Tuning a nanobody against DafA

The starting design is a 119-residue nanobody that sits against DafA, a protein from Desulfovibrionaceae, using all three CDR loops and part of its framework. Every structure and outcome here reflects a prediction model's reading of the interface rather than an experiment.

The DafA sequence: MEIKHIVIAGSLPARSERLSLAQVQELTGLDSAVVGELIELGWITPERTTSEAFLFRSRDVYRLRKLDRIKRDFELPLLGASIVVDLLERIEYLEGKVNELHRLL

The starting nanobody: EVQLVESGGGLVQPGGSLTLSCAASGSIFLIPMMAWYRQAPGKKRELVAGIDFGGSANYMDSVKGRFTISRDNAKNSVYLQMNSLRAEDTAVYYCAALILVDLTYYTYWGQGTLVTVSS

In silico complex, binder last:
Amino acid sequence: MEIKHIVIAGSLPARSERLSLAQVQELTGLDSAVVGELIELGWITPERTTSEAFLFRSRDVYRLRKLDRIKRDFELPLLGASIVVDLLERIEYLEGKVNELHRLL
Amino acid sequence: EVQLVESGGGLVQPGGSLTLSCAASGSIFLIPMMAWYRQAPGKKRELVAGIDFGGSANYMDSVKGRFTISRDNAKNSVYLQMNSLRAEDTAVYYCAALILVDLTYYTYWGQGTLVTVSS
């Protein structure tokens, strides 16, 4: 039996949320060089396995898809698109805080 | 200039707990990512945990369930709560941050704080 690793019912195991670089490339359309630059920058921080492979989370794919769309739609350099994504996430965070304060009034 | 200052290291018995803190100071617009790394003697520096601006965290496998990273965006600070400490957690722990200043990303590192787990 493949313990595997874990499947008992027909559902995917929890480890399906730990994505390889190949899966990230398939889901985002980004090549490995671009993903590598973002790792070196520290913009995404995937887990490293003992075999030195990277494991990514769904959150990483979400951010990478947003980056790709902004880069293409606004014809921005990679770092420019990264900044826009970071600013959008700050706006989202602040809007969440405003909504939270409105509920307390 | 931007500085990262860690604190909270020390000597602790196996099974014990420590909280590491790191505060970023200086002219800072945004800190998209903060992280804790560690380096044991004779080993390469390794990522322990990272946390983005929105609070989404990731951890190395050997610390999952024992360590918790959190951040306080108002104080530009990151914390590492370390529980159920083991001898193999002994290392110098470094705070790292990706910081956006004047539309440019910079990576900053703290000086490190020693954590020793021994009976």

Numbering runs sequentially along each chain, without an antibody scheme. In CDR1, F29, L30 and P32 lie along the target helix carrying D86, L87 and R90. CDR2 meets DafA's T45, R57 and R59, while L98, L100 and Y105 of CDR3 cover a hydrophobic target patch around L41, W43 and I83.

Round one tries M33L in CDR1, and it ranks far lower. The methionine rests against DafA's W43 and T45, but with leucine the model cannot place the nanobody reliably. A branched side chain may fit this spot poorly, though there are no new contacts to check.

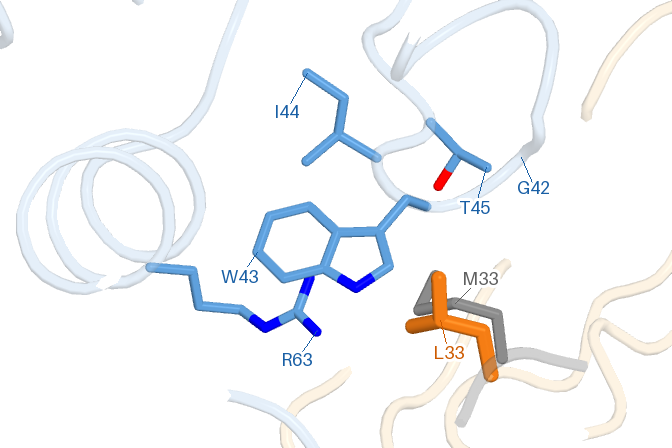
M33L near DafA's W43 and T45, with the old side chain gray, the new one orange and target residues blue. Throughout, dashed lines are the polar contacts of just the one model drawn; the description keeps to bonds found in a majority of the models.

L30F, also in CDR1, comes out ahead in the prediction and becomes the current lead. Phenylalanine keeps leucine's contacts with DafA's D86 and R90 and reaches E89 too, so the ring probably helps by covering more of the helix. Elsewhere, the binder's Y105 gains a hydrogen bond to target W43.

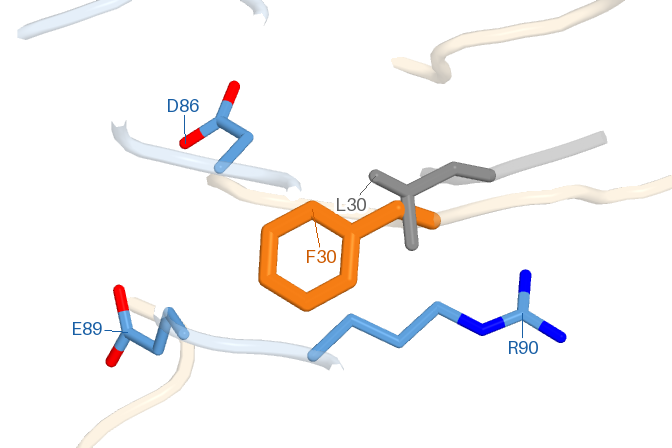
L30F beside DafA's D86, E89 and R90.

Round three makes N58Q in CDR2, which ranks lower than the current lead. Asparagine hydrogen-bonds to the backbone of DafA's T45, whereas the longer glutamine bonds to the target's D60 and E47 backbone instead. The new bonds seem a poor trade for the old one.

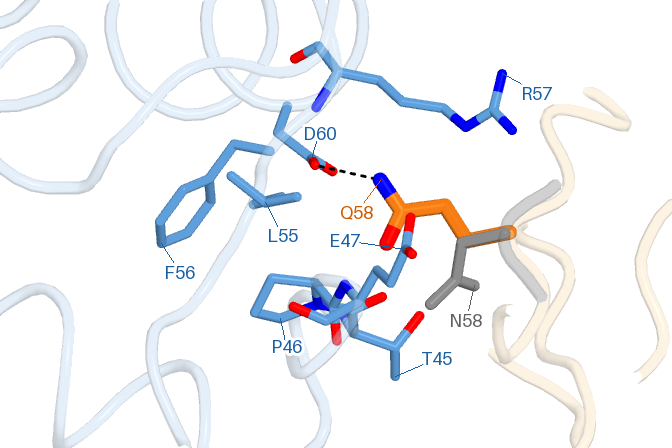
N58Q among DafA's T45, E47, R57 and D60.

With M33I in CDR1, the design comes out behind. In the current lead, methionine leans on DafA's T45, while isoleucine touches target W43 instead. As with leucine, a shorter, branched chain may lack the reach or flexibility this position needs.

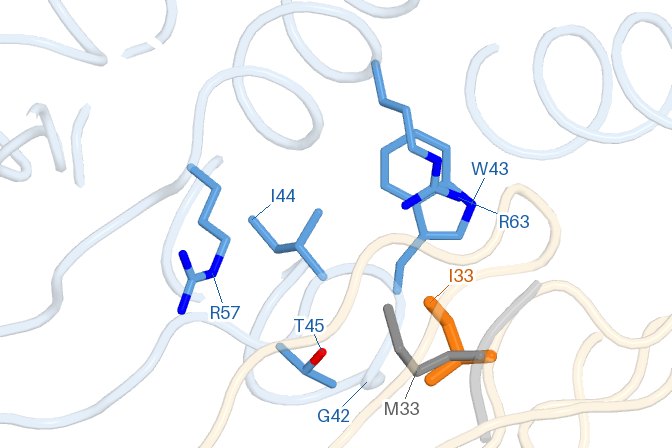
M33I next to DafA's W43 and T45.

Round five combines M33R, N58Q and T107R, one in each CDR, and the set ranks higher. All three join the current lead, and the nanobody shifts on the target. R33 forms a salt bridge with DafA's D86 and bonds to its W43 backbone. Q58 now keeps the backbone bond to target T45 and also bonds to the side chains of T45 and R57. Where threonine only grazed DafA's L41, R107 reaches its G42 and E40 backbone. No single substitution can take the credit, but glutamine at 58 evidently sits differently in new company.

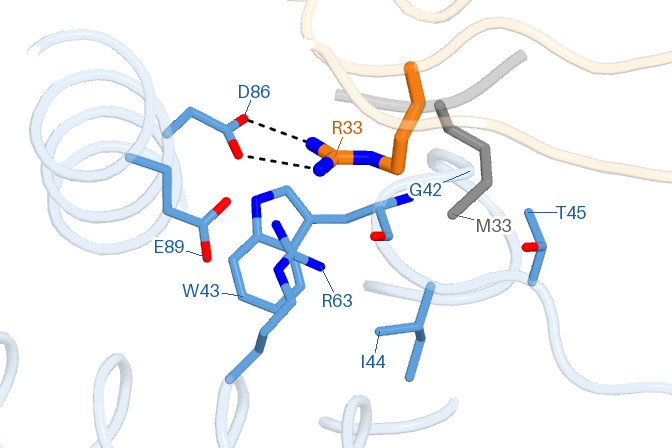
M33R with DafA's W43, R63 and D86.

Y106F in CDR3 leaves the ranking about level and is not kept. Neither ring makes lasting contact with DafA, so the lost hydroxyl appears to matter little.

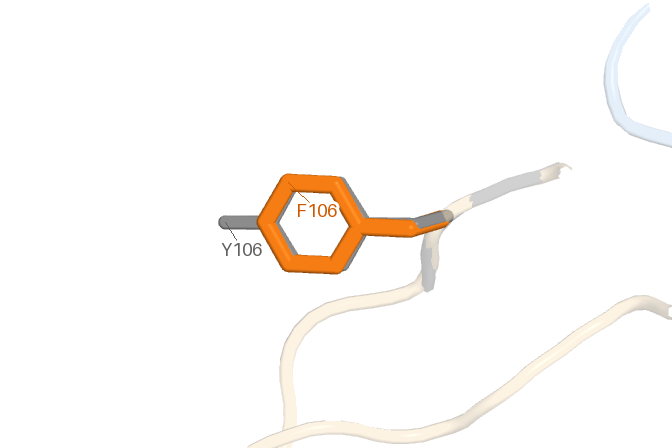
Y106F, with no target residue near enough to draw.

Round seven brings F30M in CDR1, S56D in CDR2, and V101G and Y106F in CDR3. Together they come out ahead and are carried forward. Serine 56 had a hydrogen bond to DafA's R59, and aspartate makes salt bridges with both R57 and R59, a natural match for that positive patch. M30 covers target D86 and R90 as phenylalanine did, while binder positions 101 and 106 stay off the interface. The binder's F29 regains its hold on target R90, and its R33 moves from target W43 to T45. The round cannot separate these effects.

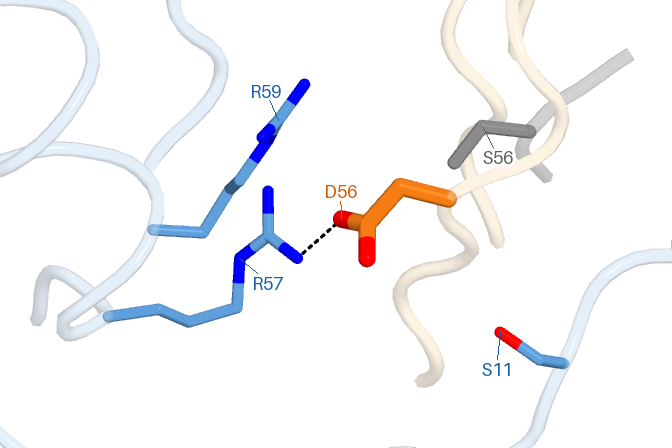
S56D facing DafA's R57 and R59.

Next come F29W, M30Y and P32R in CDR1 with L100F in CDR3, and the result ranks far lower. Tryptophan loses F29's contacts with DafA's L87 and R90, and Y30 no longer touches target D86. R32 does form a salt bridge with that aspartate, but lands near the target's positive R59 and R63. F100 meets target I83 just as leucine did. Lost helix packing and charge repulsion are both plausible causes.

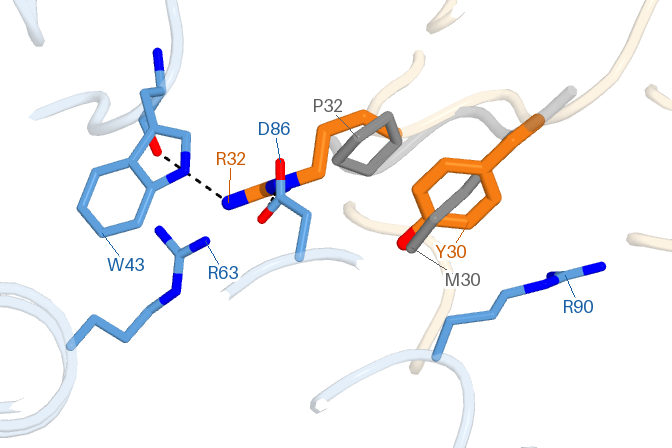
P32R and M30Y near DafA's W43, R63, D86 and R90.

Round nine, D56G in CDR2, comes out roughly even, and the current lead keeps its aspartate. Glycine gives up the salt bridges to DafA's R57 and R59 at no evident cost. That suggests these bridges, however attractive they look, do not by themselves explain round seven.

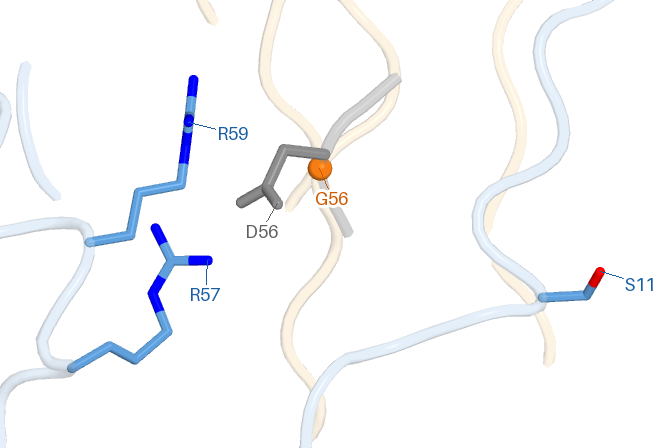
D56G beside DafA's R57 and R59.

R33Q, I51Q and R107M, spread across the three CDRs, come out behind in the prediction. Position 33 swaps its hydrogen bond to DafA's T45 for one to the W43 backbone. Methionine 107 only brushes target G42, where arginine sat snugly, and position 51 has no stable target contact either way. Either lost arginine could matter, as could putting a polar group at 51, which usually faces a nanobody's core.

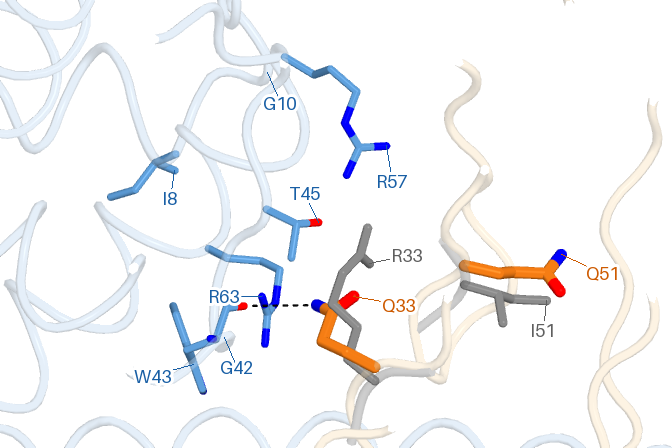
R33Q and I51Q, shown with DafA's W43, T45 and R57.

Round eleven tries M30W in CDR1, I51W and Q58L in CDR2, and R107A in CDR3, and it comes out far behind. Leucine cannot make Q58's hydrogen bonds to DafA's T45, and alanine loses the contact with target G42. W51 stays clear of the target. The nanobody shifts, and although W30 picks up target L87, its neighbor F29 lets go of both L87 and R90. Several of these changes may share the blame.

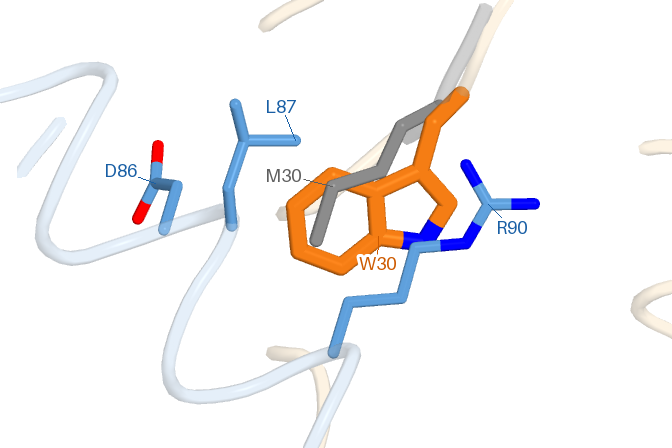
M30W against DafA's D86, L87 and R90.

A design with F29D in CDR1, A57M and Y59M in CDR2, and L103I in CDR3 ranks lower. The pose moves, and D29 keeps the backbone bond to DafA's R90 but loses the ring's packing against L87 and R90. M57 adds a backbone bond to target R57, while binder positions 59 and 103 remain marginal. Losing the ring is a reasonable suspect, though it is not tested alone.

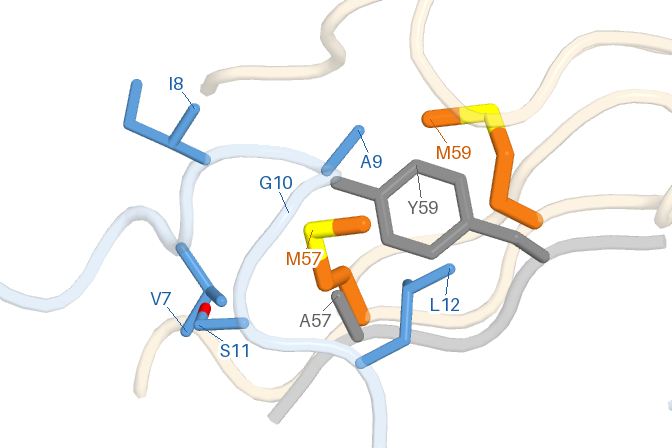
A57M and Y59M near DafA's stretch from V7 to L12.

Round thirteen makes the single CDR2 substitution Q58S, which also ranks lower. Serine still touches DafA's R57 but loses the hydrogen bonds to its T45, probably because it is too short. This fits the other variants at 58: each one that gives up the T45 backbone bond belongs to a design that falls behind.

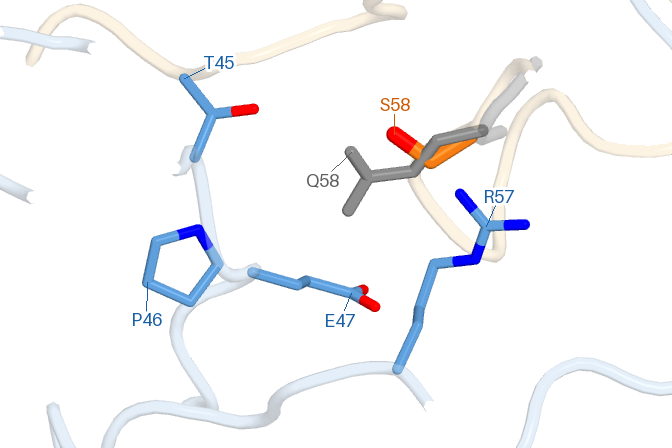
Q58S with DafA's T45 and R57.

R33K in CDR1 ranks about the same, so arginine stays. Lysine preserves the hydrogen bond to DafA's T45 and likewise sits near the positive target R57. The two long, flexible, charged side chains appear interchangeable here.

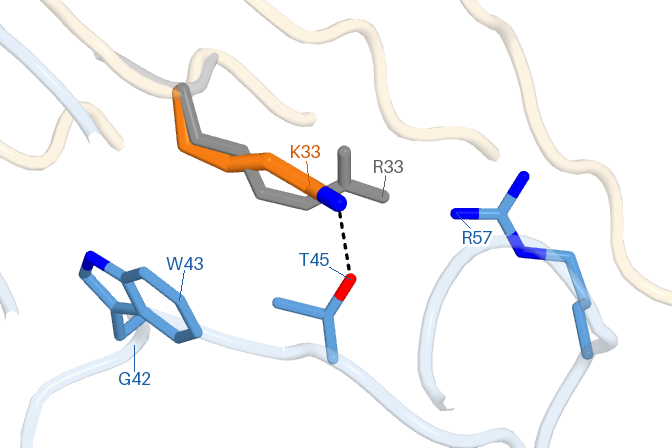
R33K near DafA's T45 and R57.

Round fifteen rewrites CDR2 with I51E, D52T, F53Q and Y59M, and the design ranks far lower. In the current lead, D52 pairs with DafA's R59 and F53 lies against its R90 and Y93, while the other two positions have little or no target contact. The variant yields no trustworthy placement, so the cause is uncertain. It could be the loss of those contacts, or a charge at the normally buried position 51.

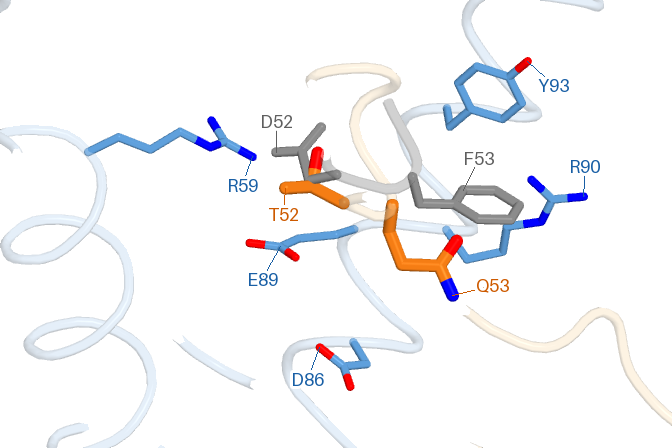
F53Q and D52T among DafA's R59, E89, R90 and Y93.

D102P in CDR3 comes out ahead in the prediction and becomes the current lead. Neither residue holds a contact with DafA. Elsewhere, the binder's M30 gains target L87, while its Y105 loses hydrogen bonds to the target backbone at S82 and I83. The contacts do not explain the gain, though proline may stiffen the loop in a useful shape.

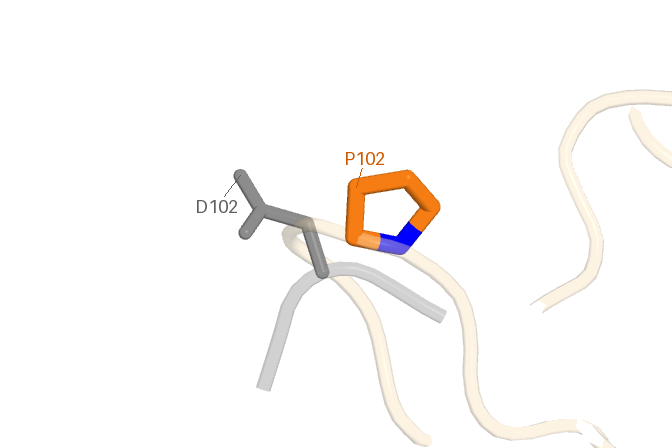
D102P, with no DafA residue close enough to show.

That design is the best overall, ranking far higher than the start, with a confidently predicted interface. It carries L30M, M33R, S56D, N58Q, V101G, D102P, Y106F and T107R.

Its sequence: EVQLVESGGGLVQPGGSLTLSCAASGSIFMIPRMAWYRQAPGKKRELVAGIDFGGDAQYMDSVKGRFTISRDNAKNSVYLQMNSLRAEDTAVYYCAALILGPLTYFRYWGQGTLVTVSS

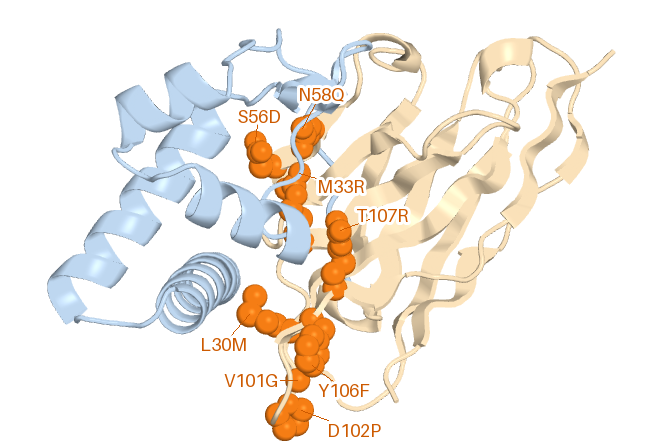
The final complex, with DafA pale blue, the nanobody pale orange and side chains that differ from the start as orange spheres.

The predictions favor a binder that lays hydrophobic side chains along DafA's helix from I83 to Y93: phenylalanine at 29 and 53, methionine or phenylalanine at 30, and P32 and L100 alongside. The binder's L98 and Y105 cover the patch around target L41, though neither is varied. Around DafA's T45, they favor polar groups with the right reach, namely an amide at 58 that bonds to the target backbone and arginine or lysine at 33. The best design also sets D52 against target R59, R107 against target E40 and G42, and a proline at 102, away from the interface. The charge at binder position 56 and the hydroxyl at 106 look optional.

The clearest things to avoid are leucine or isoleucine at 33 and any residue at 58 that lets go of DafA's T45. On weaker evidence from combined substitutions, the predictions also disfavor replacing the binder's F29, I51, D52, F53 or R107, crowding CDR1 with larger rings, and adding a positive charge at 32 beside DafA's arginines.